# Tuning a minibinder against D-aminoacyl-tRNA deacylase

The target was D-aminoacyl-tRNA deacylase from Xanthomonas oryzae pv. oryzae.

Target sequence: MLALIQRVTRASVTVDDRIVGQIGPGLLALIGVEPGDRDAQTRRLAERLLSYRVFSDDAGKMNRSLTDTNGGLLLVSQFTLAADTSSGNRPGFSTAAPPEEAERAFNQLVDICREKHRGGVETGRFGAHMVVDLVNDGPVTFLLRP

Starting binder sequence: SKTAEVVKKILEKHGDEKAEFVLNIYTMAFYLTGGNDDGVTYDPDEDKIYAPGVEIEVDPEKGRIRIDLRQYR

The two are predicted to dock like this:
């Protein structure tokens, strides 16, 4: 399971011209589910998302997390993120998890984040054509693994 | 390299700070492909980044990004 995070001042997800999830200051996380992702990977990724230090402290250093700031977390599924292209080559088929497996793992990630985080946890709509709008806070972009 | 060509187009389209913003979004798109550089392009006329399953419109003046997620390529 992979998370591509972007620090934002705000972000929203639109489906059929309607906002289905939105946050203020916080993180957008694009989530790729890999085949065989299980509870352990999902829990570790949730913990990393919430504890990863990307927000400035009083000295201007990135020493604060979503947990420290009670920032918003916007979770959006993106299956192409799970593609393995380390050689610069794409296989003729996706290396991402099948849609039903990916949806279960994504929903589990959302549930764990909502259990652990006091800030807002918002989502897109799994399997829908989603448009994400955001205002960058940074730039601060990282790829997280469990 | 394709990365050098994309960087050149971004720098030709935008000045220093705005080019840095667009380059960061290009890097984000590069990660979205699992690091596959042959799938990520930039159109300076539309100010858009294209990657497999993703289309990203950038507005460096406002720091805004619009990501069109196509899910199945």
């Amino acid at each position: 399971m992979l998370a591509l995070i972007q620090r934002v001042t705000r972000a929203s997800v639109t489906v059929d011209d309607r906002i289905v999830g939105q946050i203020g200051p916080g993180l957008l996380a694009l989530i790729g589910v890999e085949p065989g992702d299980r509870d352990a990977q999902t829990r570790r990724l949730a913990e990393r998302l919430l504890s990863y230090r990307v927000f400035s402290d009083d000295a201007g250093k990135m020493n604060r997390s979503l947990t420290d700031t009670n920032g918003g977390l916007l979770l959006v599924s993106q299956f192409t993120l799970a593609a393995d292209t380390s050689s610069g080559n794409r296989p003729g088929f996706s290396t991402a998890a099948p849609p039903e497996e990916a949806e279960r793992a994504f929903n589990q990630l959302v549930d764990i984040c909502r259990e652990k985080h006091r800030g807002g946890v918002e989502t897109g709509r799994f399997g829908a054509h989603m448009v994400v709008d955001l205002v960058n806070d940074g730039p601060v972009t990282f790829l997280l693994r469990p | 390299s394709k990365t050098a060509e994309v960087v050149k187009k971004i720098l030709e389209k935008h000045g220093d700070e705005k080019a840095e913003f667009v380059l960061n979004i290009y890097t984000m798109a590069f990660y979205l492909t699992g690091g596959n550089d042959d799938g990520v392009t930039y159109d300076p006329d539309e100010d858009k980044i294209y990657a497999p399953g993703v289309e990203i419109e950038v507005d460096p003046e406002k720091g805004r990004i619009r990501i069109d997620l196509r899910q199945y390529r």

All structures and effects described here were predicted by computation, and none was measured experimentally.

## The second helix

The first step changed Thr33 to Ala, at the end of the binder's second helix. Once this mutation was introduced, the predicted interaction strengthened. Threonine had only grazed target Thr80, and alanine stayed in similarly light contact with target Thr80, Ala83 and Thr85. Elsewhere, binder Met28, Leu32 and Leu69 gained packing against target Gln6, Leu81 and Gln78, respectively, so the smaller side chain may have let the binder settle closer. This variant became the template, the best design so far and the basis for further mutations.

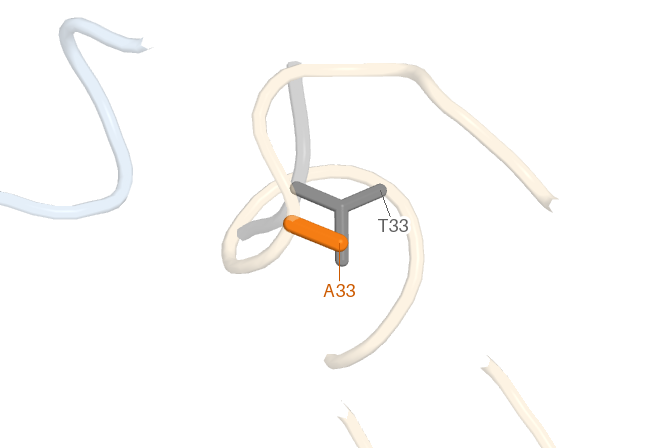
Binder Thr33 to Ala, with the old side chain gray and the new one orange; target residues, blue in other close-ups, were too distant to draw. Throughout, dashed lines are the polar contacts of just the one model drawn; some don't hold up in repeat predictions, and the text doesn't count them.

The next step changed Met28 to Pro within the same helix. Relative to the template, this variant was predicted to bind far worse. Methionine had rested against target Gln6, whereas the proline variant could not be placed reliably on the target. Proline lacks the backbone hydrogen that helical bonding needs, so it probably distorted the helix.

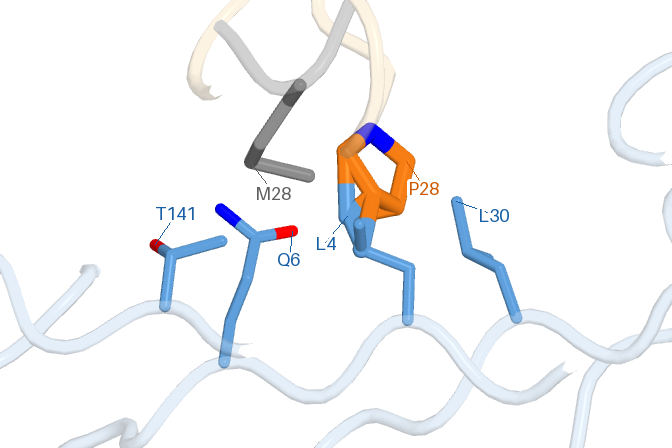
Binder Met28 to Pro, with target Leu4, Gln6, Leu30 and Thr141.

The effect of changing binder Met28 to Val was a reduction in modelled target engagement. Valine only brushed target Leu4, Gln6 and Thr141, and binder Leu32 lost its packing against target Leu4 and Leu81. New hydrogen bonds to target Thr85 apparently did not compensate. A short, branched side chain probably lacked methionine's reach, and the template kept Met28.

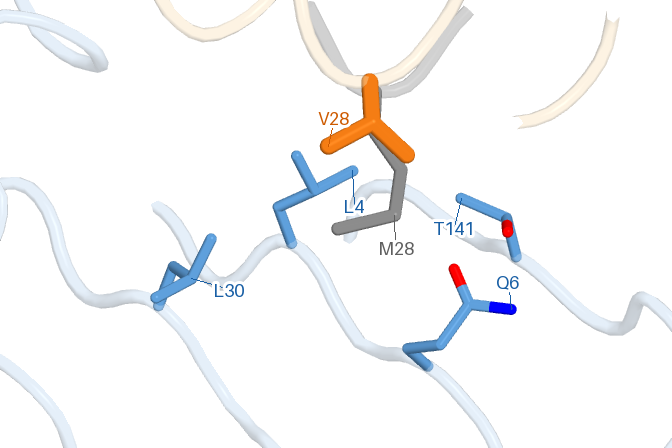
Binder Met28 to Val, with target Leu4, Gln6, Leu30 and Thr141.

## The pairing strand and its surroundings

Ile65 to Val altered the binder's fourth strand, which paired with a target strand through backbone hydrogen bonds. All told, the variant was predicted to bind slightly more strongly. Valine kept the backbone bond and packing with target Leu134 but gave up isoleucine's contact with target Asn136. Being one carbon smaller, it may have fitted more easily while retaining the branched shape that suits strands. Val65 entered the template.

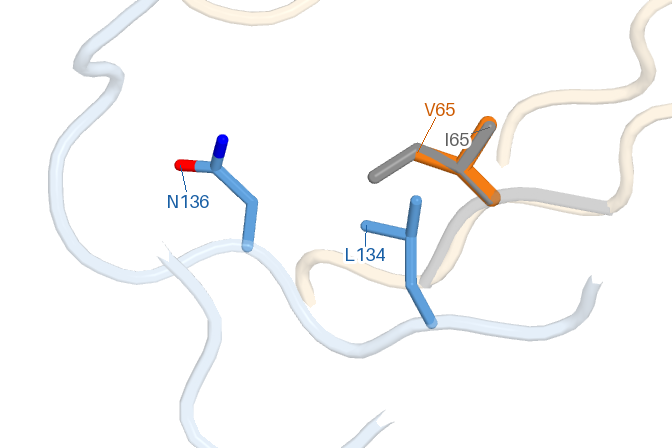
Binder Ile65 to Val, with target Leu134 and Asn136.

For Arg70 to Tyr, in the binder loop after that strand, the upshot was about the same predicted binding. Arginine had no stable partner, while tyrosine leaned against target His129. However, binder Asp68 lost its hydrogen bond to that histidine, and binder Leu69 lost its packing against target Met130. Gains and losses seemed to cancel, and Arg70 stayed.

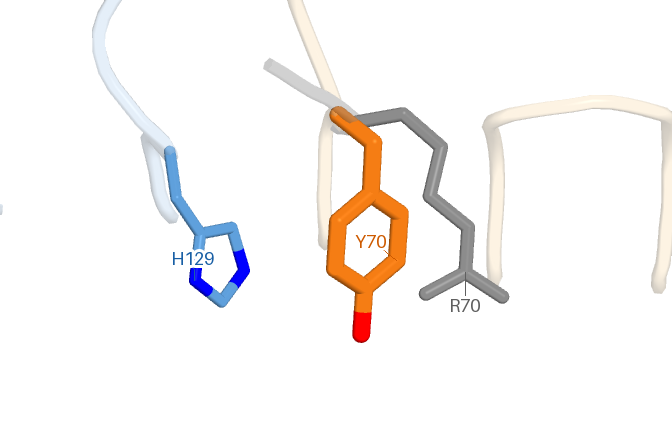
Binder Arg70 to Tyr, with target His129.

One step combined Phe21 to His in the binder's second helix with Gly63 to His and Asp68 to Val in its pairing strand. With all three introduced, the computed interaction strengthened. Position 21 shifted its packing from target Asn136 to Pro139, and position 63 kept its backbone bond with target Asn136. Position 68 traded its hydrogen bond to target His129 for faint contact with target Met130 and Val131, while binder Arg66 gained a salt bridge to target Asp133. This step alone could not show which mutation helped, and all three were carried forward.

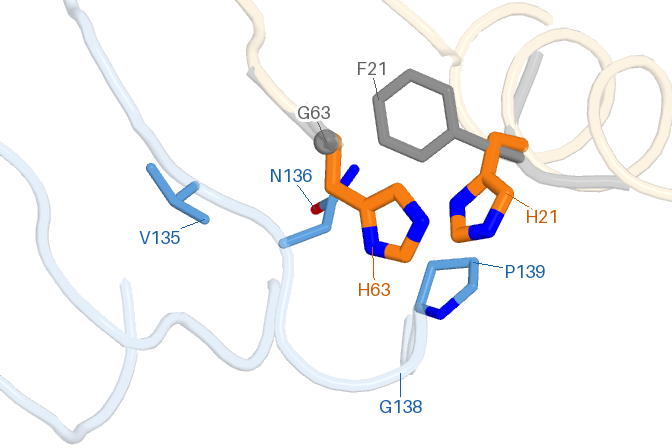
Binder Gly63 to His and Phe21 to His, with target Val135, Asn136, Gly138 and Pro139.

Another step combined Met28 to Ser in the helix with Val65 to Arg and Leu69 to Trp in the strand. Compared with the template, this binder was expected to bind far worse. The original residues had packed against target Leu4, Gln6, Leu134 and Gln78, but no trustworthy bound arrangement emerged for the variant. Lost hydrophobic surface, a charge beside target Leu134 and crowding by tryptophan were all plausible causes that could not be separated. None of these mutations was kept.

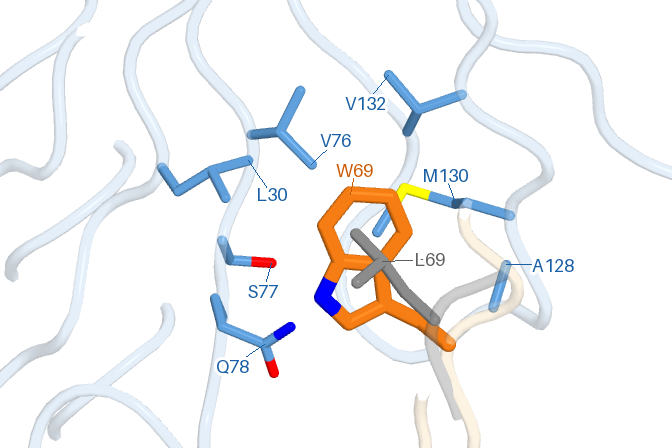
Binder Leu69 to Trp, with target residues including Leu30, Val76, Gln78, Met130 and Val132.

Val68 to Asp returned one binder strand position to its starting residue, and its effect on predicted engagement was a slight improvement. Where valine had hardly reached the target, aspartate restored the hydrogen bond to target His129. Binder Leu69 again packed against target Met130, although binder Arg66 lost its salt bridge. This suggested that the earlier combined gain had come from one or both new histidines. Asp68 joined the template.

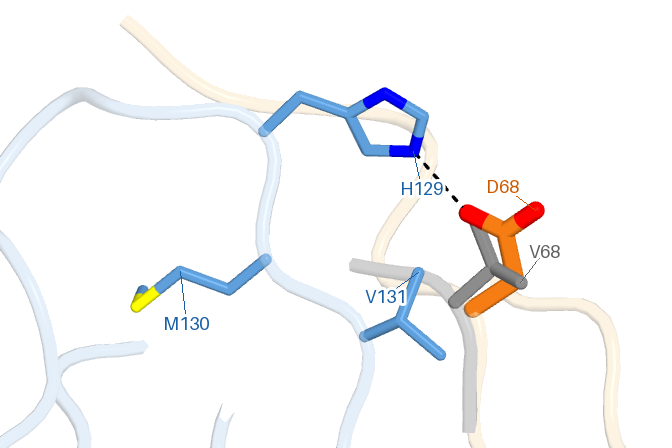
Binder Val68 to Asp, with target His129, Met130 and Val131.

## The loop beyond the helix

Gly39 to Leu added a side chain to the binder loop following the second helix. Overall, the variant was modelled to bind more weakly. Glycine had made no lasting contact, whereas leucine packed against target Thr85 and Pro91. Meanwhile, binder Met28 lost its packing against target Gln6, and binder Leu32 lost both its packing against target Gln78 and its backbone hydrogen bond to target Thr80. The new peripheral contact may have unseated the helix, and the template retained Gly39.

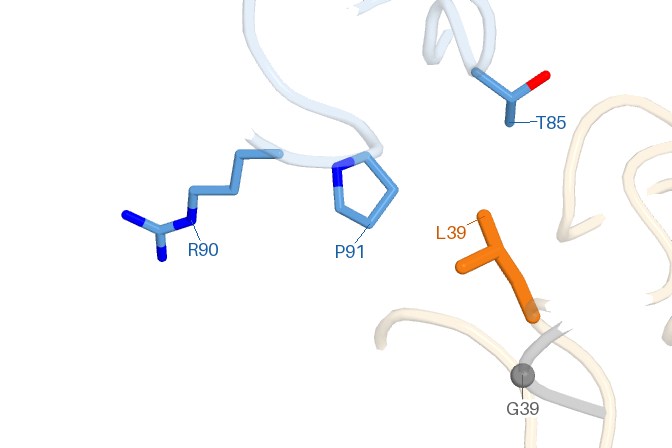
Binder Gly39 to Leu, with target Thr85, Arg90 and Pro91.

## Around target Leu134 and Asn136

Arg64 to Lys, in the binder's pairing strand, came down to essentially unchanged predicted binding. Both side chains placed a positive charge near target Arg10, so any repulsion presumably persisted. Binder Arg66 regained its salt bridge to target Asp133, but binder Leu32 lost packing against target Leu4. Arg64 remained.

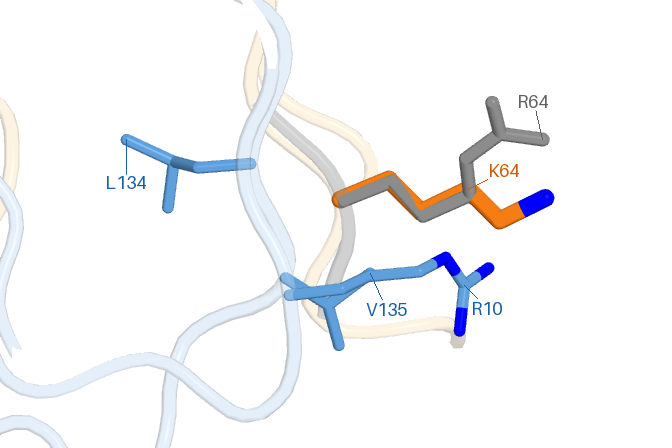
Binder Arg64 to Lys, with target Arg10, Leu134 and Val135.

Once Val65 to Ile restored the neighboring binder position to its original residue, the predicted interaction weakened sharply. Isoleucine kept the contacts with target Leu134 and again reached target Asn136, while binder Leu32, Leu69 and Tyr72 lost packing against target Leu81, Met130 and Ala128, respectively. The direction agreed with the earlier preference for valine, but the effect was much larger. The histidines acquired since then may have left less room, though the contacts did not establish this. Val65 was retained.

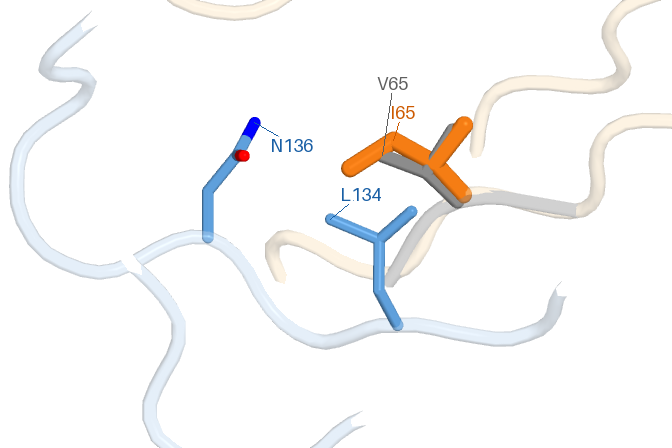
Binder Val65 to Ile, with target Leu134 and Asn136.

The next step changed Asn24 to Val in the binder's second helix. Relative to the template, it was expected to bind worse. Valine preserved the packing against target Pro139 but could not reproduce asparagine's hydrogen bonds to target Gln6 and Thr141. These polar partners appeared to need a polar side chain opposite them, and Asn24 stayed.

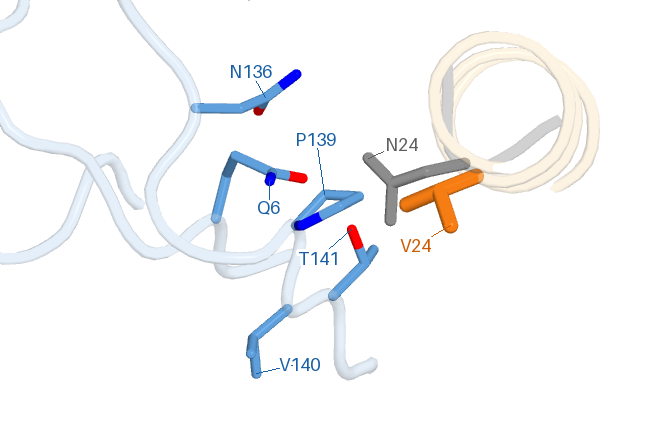
Binder Asn24 to Val, with target Gln6, Asn136, Pro139, Val140 and Thr141.

The effect of His63 to Trp, in the binder's pairing strand, was a large drop in computed engagement. The backbone bond with target Asn136 survived, but at the strand's far end binder Leu69 lost packing against target Met130, as did binder Tyr72 against target Ala128 and His129. The bulky ring may have shifted the binder as a whole. The template kept His63.

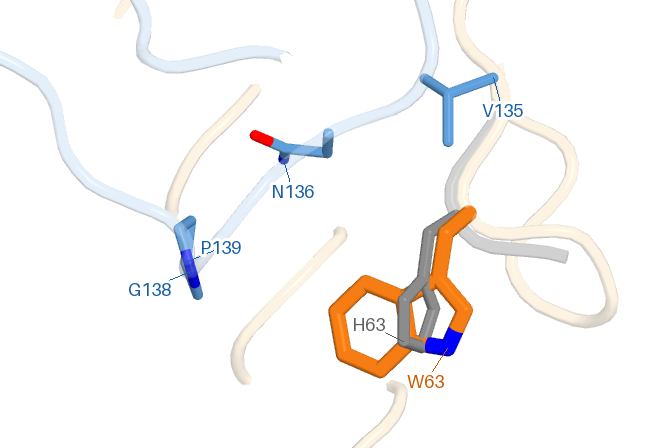
Binder His63 to Trp, with target Val135, Asn136, Gly138 and Pro139.

## The turn out of the helix

Gly34 to Leu changed the binder residue just after the second helix. All told, this variant was predicted to bind far more weakly. Glycine had skimmed target Thr80, Leu81, Ala83 and Thr85, while leucine brushed only Thr85. Binder Asn24 lost its hydrogen bonds to target Gln6 and Thr141, and binder Leu32 lost its backbone bond to target Thr80. The turn probably depended on glycine's small size or backbone freedom, and Gly34 was kept.

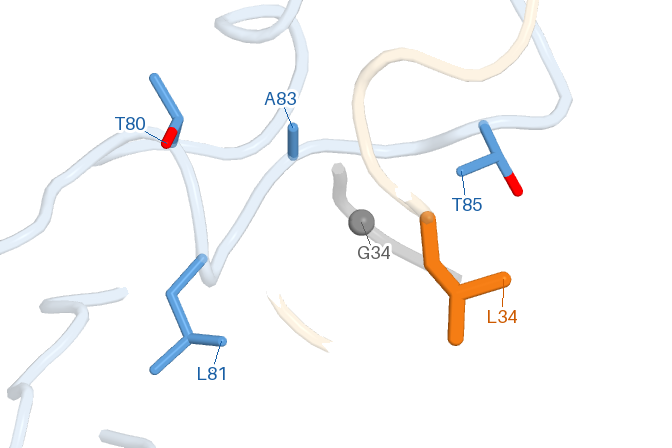
Binder Gly34 to Leu, with target Thr80, Leu81, Ala83 and Thr85.

## The whole interface

The best design carried Phe21 to His, Thr33 to Ala, Gly63 to His and Ile65 to Val, and was predicted to bind far better than the starting binder.

Final binder sequence: SKTAEVVKKILEKHGDEKAEHVLNIYTMAFYLAGGNDDGVTYDPDEDKIYAPGVEIEVDPEKHRVRIDLRQYR

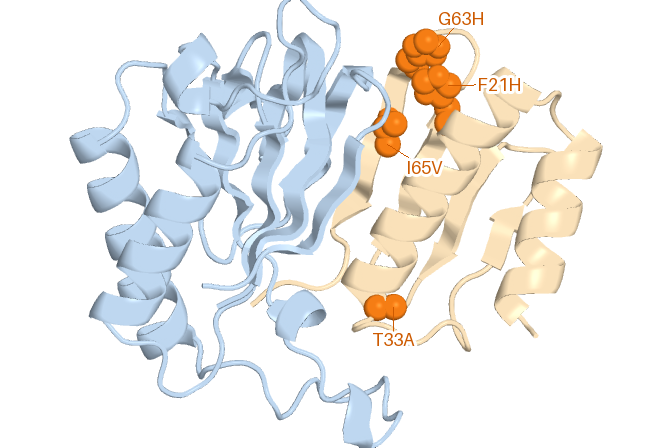
The final complex, with the target pale blue, the binder pale orange and side chains that differ from the start as orange spheres.

The predictions favored a binder that held this target with both a helix and a strand. On the helix, they favored large hydrophobic side chains: Met28, Tyr31 and Leu32 together covered target Leu4, Leu30, Leu81 and Leu143. Beside them, polar Asn24 bonded to target Gln6 and Thr141, His21 lay against target Pro139, and small residues suited positions 33 and 34.

On the strand, binder positions 63, 65, 67 and 69 paired their backbones with target Asn136, Leu134, Val132 and Met130. The predictions preferred histidine over tryptophan at 63, valine over isoleucine at 65 and, slightly, aspartate over valine at 68, facing target His129. They disfavored proline or valine at binder position 28, loss of the polar group at 24, and leucine in place of the glycines at 34 and 39. New contacts at the edge tended not to improve predicted binding when central helix or strand contacts were lost in exchange.